# Fitting a helical minibinder to the Veg protein

The site considered here, on the bacterial Veg protein, mixes nonpolar side chains with hydroxyls, charges and exposed backbone. A binder must cover the greasy patches while offering partners to the polar groups it takes away from water.

The target sequence: MPNRLADIKNKLDSCIGASLTITSHIGRKKVNRCHGVLKETFPAIFIVELDDDGKNSVERVSYSYTDVLTNNIKLDFASEI

The starting binder, 82 residues long: SRERQELLAEIEMDLAIQRQEIATLKRLVVAAAKGEPLDVPDPAMQKMVNQLASESVRDLKKTLGLFQKTFARHERIRADVQ

Predicted structure:
């Protein structure tokens, strides 16, 4: 991953509309994974629209580029192997 | 260390931008409720305003809530790095 906020934002700007997996590290051994689409990027915050899991509601979550920088979340885009 | 100082500086910069985003989005909610456009001097904030220009007041309030939630979590992260 890029180590600077600008590099992270530039990468995400190029990936608007792409499917991604978000891995969140909460606690020492707790890992949450969710899937969605990168919907919008803003100067410090980006929004992911979570995949429908059979419910009638659309869930949106937001993160900052610092979340990526500090490895609190890891982003994996479908087009990257 | 130099790496730690650089990390803290990046976090502080990001928090400052998040504060700007929240302040701008609060203004946008008010302007949208009046049916008025919002023009701001900062080009990055104006770009955000333009991205959100077609959103309803209800959706703007939801977006503001997301930004505020992320900001609160970031203040906790900043405290933990120090």
């Amino acid at each position: 991953m890029p180590n600077r906020l600008a590099d992270i934002k530039n990468k995400l700007d190029s990936c608007i509309g792409a499917s991604l997996t978000i891995t969140s590290h909460i606690g020492r051994k707790k890992v949450n994974r969710c899937h969605g689409v990168l919907k919008e990027t803003f100067p410090a915050i980006f929004i992911v629209e979570l995949d429908d899991d059979g419910k009638n509601s659309v869930e949106r979550v937001s993160y900052s580029y610092t979340d990526v920088l500090t490895n609190n979340i890891k982003l994996d885009f479908a087009s990257e192997i | 260390s130099r790496e730690r100082q650089e990390l803290l500086a990046e976090i502080e910069m990001d928090l400052a931008i998040q504060r700007q985003e929240i302040a701008t989005l609060k203004r946008l909610v008010v302007a949208a409720a009046k049916g008025e456009p919002l023009d701001v001097p900062d080009p990055a904030m104006q770009k955000m305003v333009n991205q959100l220009a077609s959103e309803s007041v209800r959706d703007l309030k939801k977006t503001l809530g997301l930004f505020q939630k992320t900001f609160a979590r970031h203040e906790r992260i900043r405290a933990d790095v120090q």

All structures and binding effects below were predicted by computation, and none is an experimental finding.

In the starting model, binder helix 1 ran past target L5, L69 and the P43–A44 loop. Helix 2 covered target F42 and P43, while helix 3 lay along the strand from target R60 to S64. Each variant was built on, and compared with, the current lead, initially this design.

## M45L/T63E

Should M45L/T63E be made, the model predicted, recognition of the target would deteriorate. Binder M45, in helix 2, had rested on target P43, but leucine found no lasting contact. In helix 3, E63 replaced a threonine that only grazed target I47 and R60. It formed a salt bridge with R60 but also approached the negative target E40. Lost packing or repulsion may have outweighed the bridge.

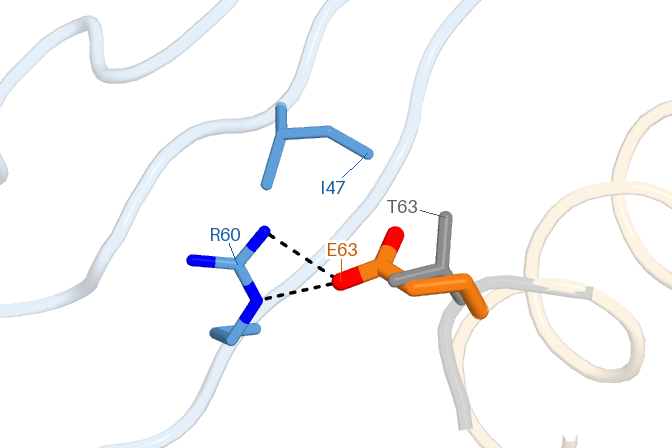
T63E near target I47 and R60, with the old side chain gray, the new one orange and target residues blue. Only one of the repeated predictions is pictured each time, with dashes for its possible hydrogen bonds; some don't hold up in repeat predictions, and the text doesn't count them.

## F67I/T70Y

Carrying F67I/T70Y, the binder was predicted to attach far less firmly. Both positions lie in helix 3. Binder F67 had covered target F42 and I45, while binder T70 had packed against target I45, Y63 and S64 and hydrogen-bonded to the side chain and backbone of S62. The variant could not be placed reliably, so its contacts were unknown. Shrinking one side chain and enlarging its neighbor may have spoiled the fit.

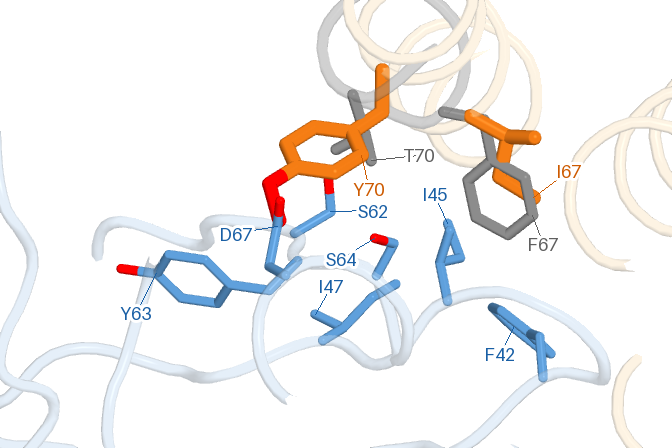
F67I/T70Y with target F42, I45, I47, S62, Y63, S64 and D67.

## T70I

If the binder took on T70I alone, its engagement would likely be severely impaired. Isoleucine keeps threonine's branching but lacks its hydroxyl. It still touched target I45, S62 and Y63, yet the hydrogen bonds to S62 vanished, as did the backbone bond from binder L66 to that serine. Binder D14 and Q18 also lost packing. The hydroxyl probably helped seat the helix against the strand.

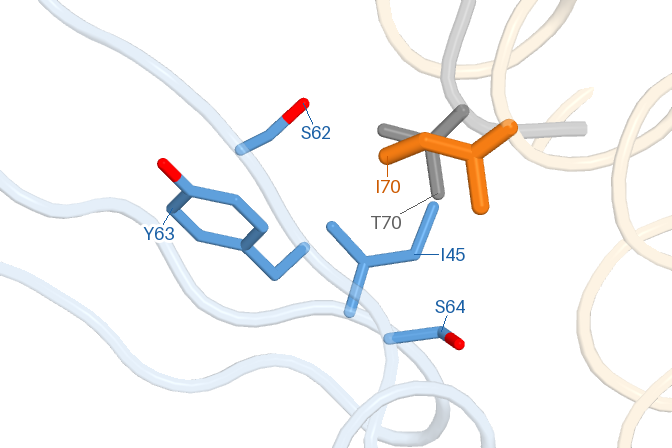
T70I with target I45, S62, Y63 and S64.

## L52M/T70I

For L52M/T70I, the prediction was much weaker binding. In helix 2, methionine lay against target F42 just as leucine had. Binder I70 again lacked the hydrogen bonds to target S62, and the same neighboring contacts disappeared. Although binder E10 gained a bond to the backbone of target L5, T70I by itself could account for a large loss.

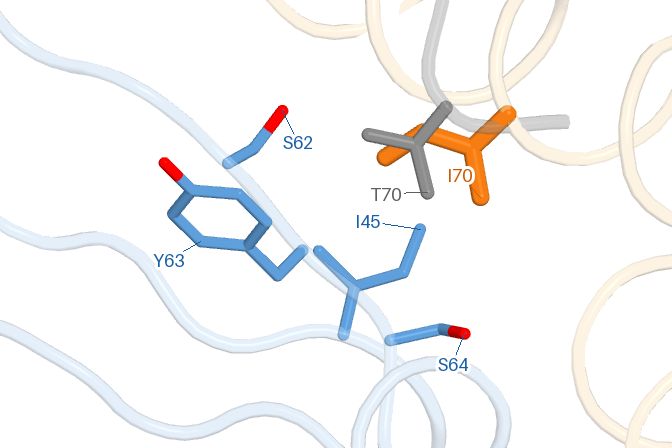
T70I with target I45, S62, Y63 and S64.

## Q51M/T70L

The modelled interface of Q51M/T70L was far poorer than that of the current lead. Binder M51, in helix 2, stayed against target F42 but could not reproduce glutamine's hydrogen bond to the backbone of target T41. Binder L70 packed on target I45, S62 and Y63 without hydrogen bonding. Both mutations left polar groups unpartnered, a plausible cause, though their shares could not be separated.

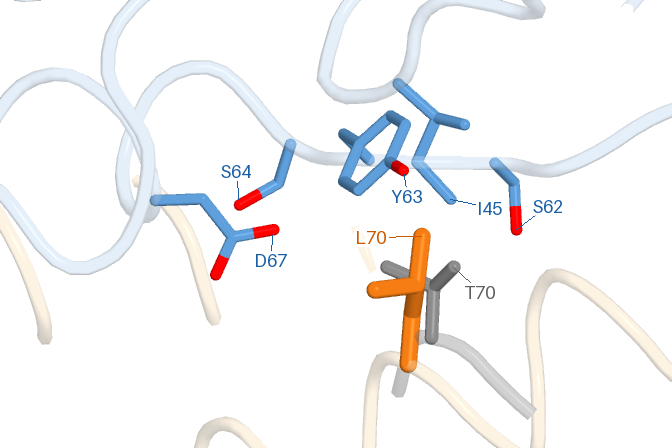
T70L with target I45, S62, Y63, S64 and D67.

## E10R/Q18E

E10R/Q18E, both in helix 1, was expected to leave binding about as it was. Binder R10 kept contact with target L69 but left L5, and E18 lay against target I45 as glutamine had. Helix 3 lost a little packing. These positions apparently touched the target through their carbon chains, which may explain why the altered charges were tolerated. The starting design remained the current lead.

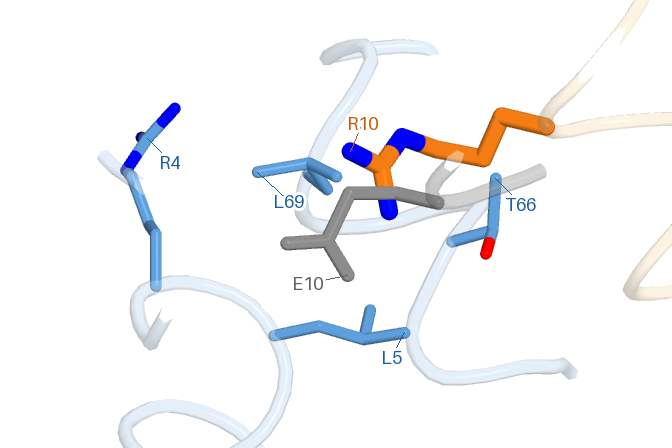
E10R with target R4, L5, T66 and L69.

## D14N

Should D14N be made, recognition was predicted to improve. In helix 1, the aspartate had packed on target L5 and T66 and hydrogen-bonded to S64 and T66. Asparagine bonded instead to the backbone of target A44. Its amide can donate a hydrogen bond, which a carboxylate cannot, and a neutral group probably cost less to bury. This variant became the current lead.

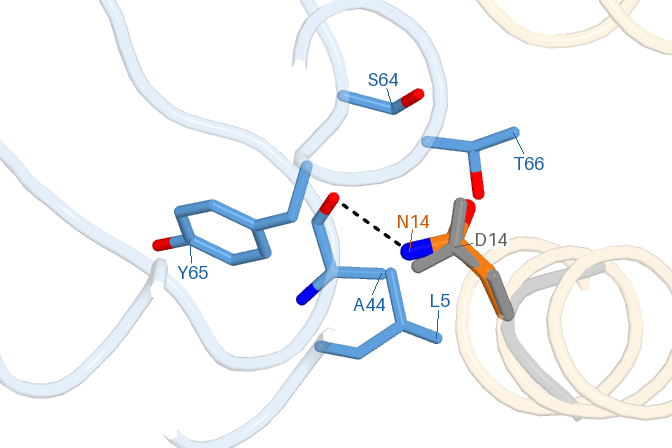
D14N with target L5, A44, S64, Y65 and T66.

## N14F

Carrying N14F, the binder was expected to hold the target less firmly. The ring packed against target L5, A44 and Y65 but gave up the backbone hydrogen bond. Binder H74 also exchanged its bonds to target S64 and D67 for one to T66. Added nonpolar contact seemingly did not repay the disturbed polar network, and N14 was kept.

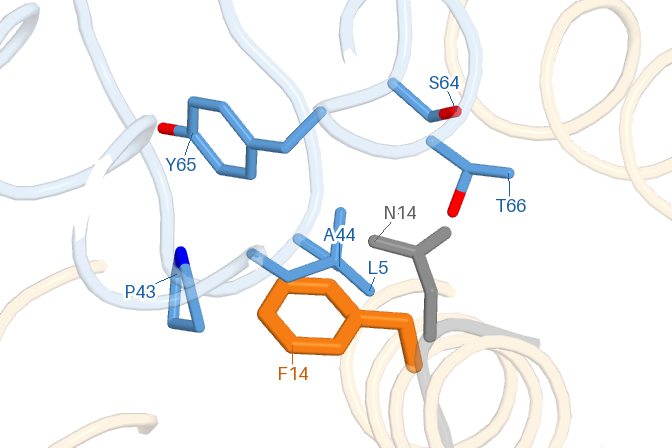
N14F with target L5, P43, A44, S64, Y65 and T66.

## T63D/T70M

If the binder took on T63D/T70M, its engagement would likely be impaired. Binder D63 gained a salt bridge with target R60. Binder M70 lay along target S62, Y63 and S64, but lost both I45 and the hydrogen bonds to S62. Given the earlier variants, losing the threonine was the likelier cause, although this pair did not isolate it.

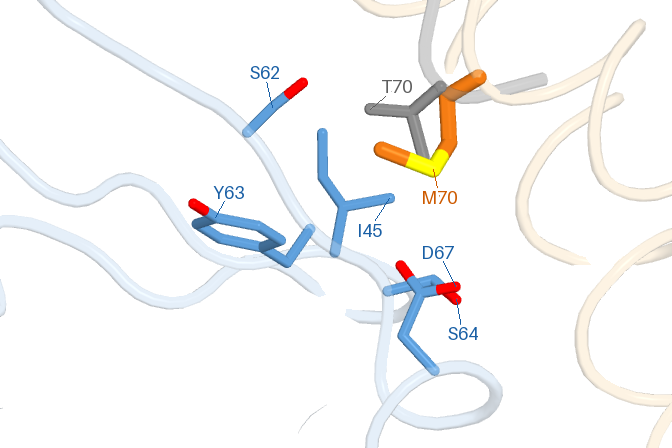
T70M with target I45, S62, Y63, S64 and D67.

## E21L/A44W

With E21L/A44W, the prediction was weaker binding. Binder E21, in helix 1, had packed on target P43 and A44 and hydrogen-bonded to the A44 backbone. Leucine touched target P43 and I45 but offered no such bond. In helix 2, binder W44 settled on P43 while binder M45 lost it. The tryptophan may merely have traded one contact for another, leaving the missing bond uncompensated.

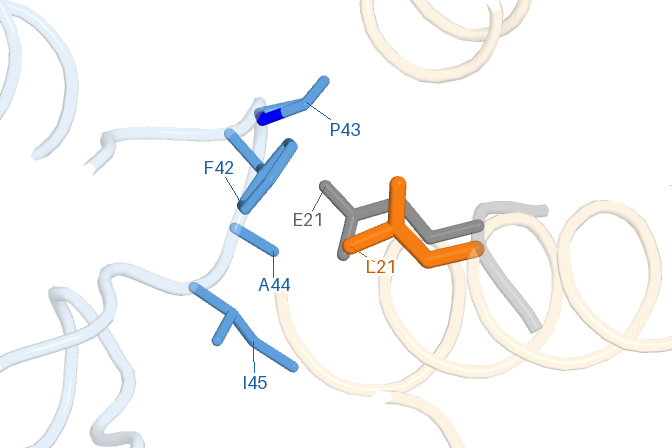
E21L with target F42, P43, A44 and I45.

## E21W

The modelled interface of E21W was poorer than that of the current lead. Tryptophan touched only target P43, and the bond to the A44 backbone was again absent. Binder M48, T63 and L66 gained packing, but binder M45 left P43 and Q51 lost its hold on target T41 and F42. Both replacements at position 21 suggested that this loop preferred a polar partner to a larger nonpolar surface.

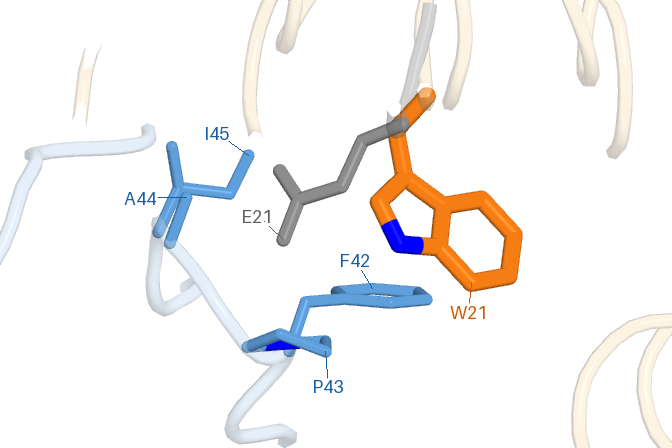
E21W with target F42, P43, A44 and I45.

## I17T

I17T was expected to leave binding essentially unchanged. In helix 1, threonine packed against target P43 and A44 just as isoleucine had. A smaller branched side chain apparently sufficed, but with no gain the mutation was not carried forward.

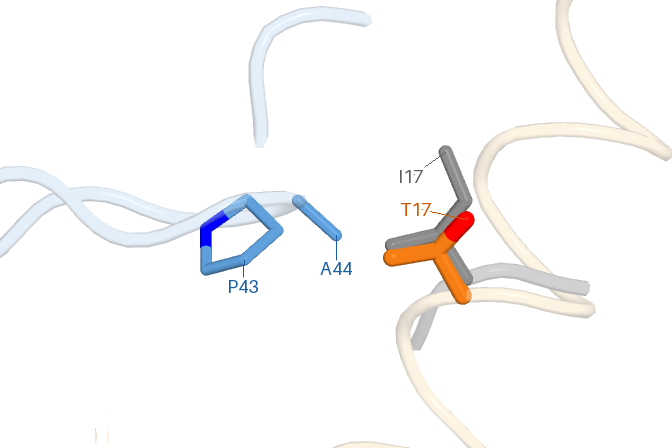
I17T with target P43 and A44.

## K69A

Should K69A be made, predicted recognition would continue largely unaltered. Neither lysine nor alanine at this helix 3 position had a persistent contact with the target, consistent with the lack of effect. The current lead kept its lysine.

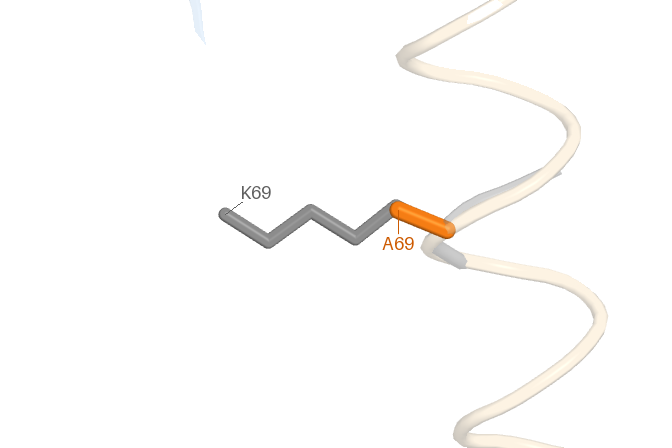
K69A, with no target residue close enough to be drawn.

## A44K/T63S

Carrying A44K/T63S, the binder was predicted to attach about as firmly as before. Binder K44, like alanine, only brushed target P43, and binder S63 lost threonine's faint contact with target I47 and R60. Binder E55 no longer sat near the like-charged target E40, with no evident benefit. Both mutated positions appeared peripheral, and neither change was kept.

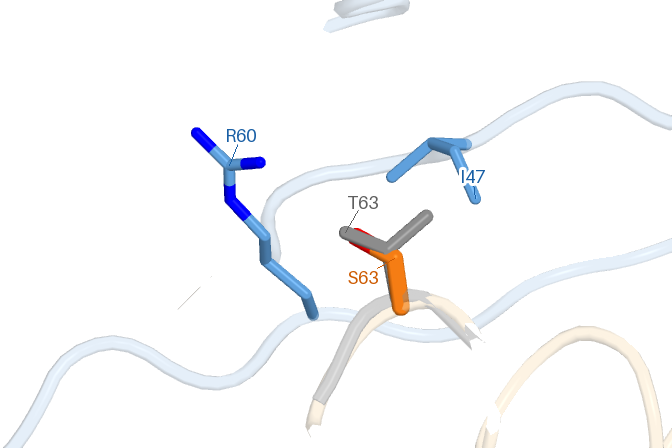
T63S with target I47 and R60.

## E10L/H74T

If the binder took on E10L/H74T, its engagement would likely be enhanced. In helix 1, leucine gave up glutamate's hydrogen bond to the backbone of target R4 but packed against R4, L5 and L69, a largely nonpolar patch. In helix 3, binder T74 kept histidine's bond to target S64 while shedding its other contacts. Binder I77 now reached target D67 and T70, and binder T70 packed on S64, perhaps because the smaller residue let the helix settle closer. Neither mutation could be credited alone, and together they joined N14 in the current lead.

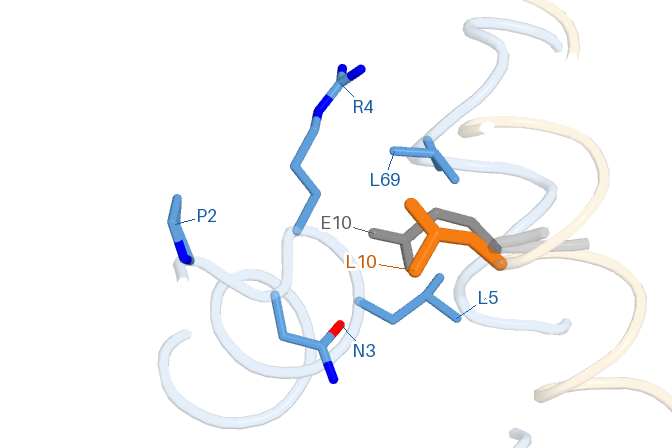
E10L with target P2, N3, R4, L5 and L69.

## T74N

For T74N, the prediction was roughly unchanged binding. Asparagine kept the bond to target S64, added one to D67 and touched T66. However, binder I77 left target D67, binder Q18 left target A44, and binder N14 shifted its packing from T66 to A44. Gains and losses may have cancelled, and T74 was retained.

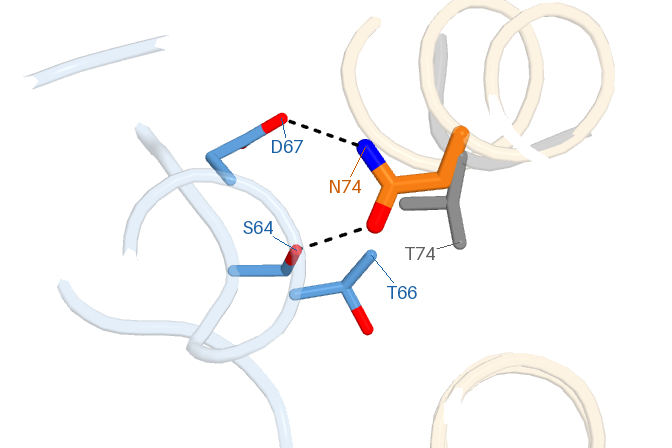
T74N with target S64, T66 and D67.

## The resulting design

The best design carried E10L/D14N/H74T. It was predicted to bind far better than the starting design, and its interface was modelled with confidence.

Its sequence: SRERQELLALIEMNLAIQRQEIATLKRLVVAAAKGEPLDVPDPAMQKMVNQLASESVRDLKKTLGLFQKTFARTERIRADVQ

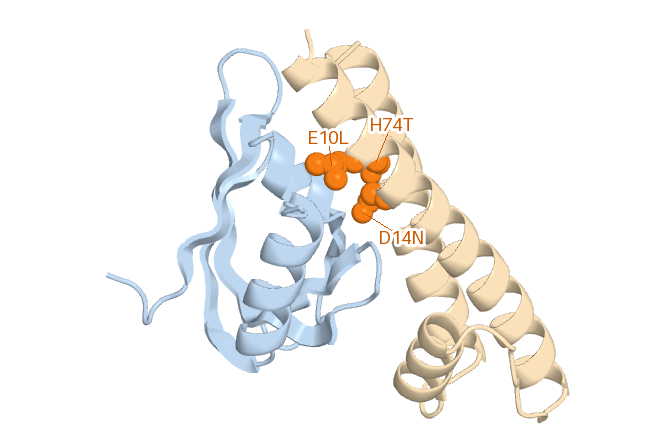
The final complex, with the target pale blue, the binder pale orange and side chains that differ from the start as orange spheres.

## What this target wanted

Above all, the predictions favored threonine at binder position 70, small enough to fit beside target I45 while hydrogen-bonding to S62. They also favored polar partners for the backbone of target A44, supplied by binder N14 and E21, and a compact polar residue, threonine or asparagine, at binder position 74 facing target S64.

Nonpolar packing surrounded these bonds. Binder L7 and L10 covered the patch around target L69, I17 and M45 met target P43, and M48, L52 and F67 gathered around target F42, though few of these were tested individually. Binder positions 17 and 69 tolerated smaller residues.

The predictions argued against larger side chains at binder position 70 and against trading the hydrogen bonds at positions 14 and 21 for hydrophobic bulk. A salt bridge from binder position 63 to target R60 did not rescue either variant that carried it. Added packing was favored only in a design that kept these central hydrogen bonds intact.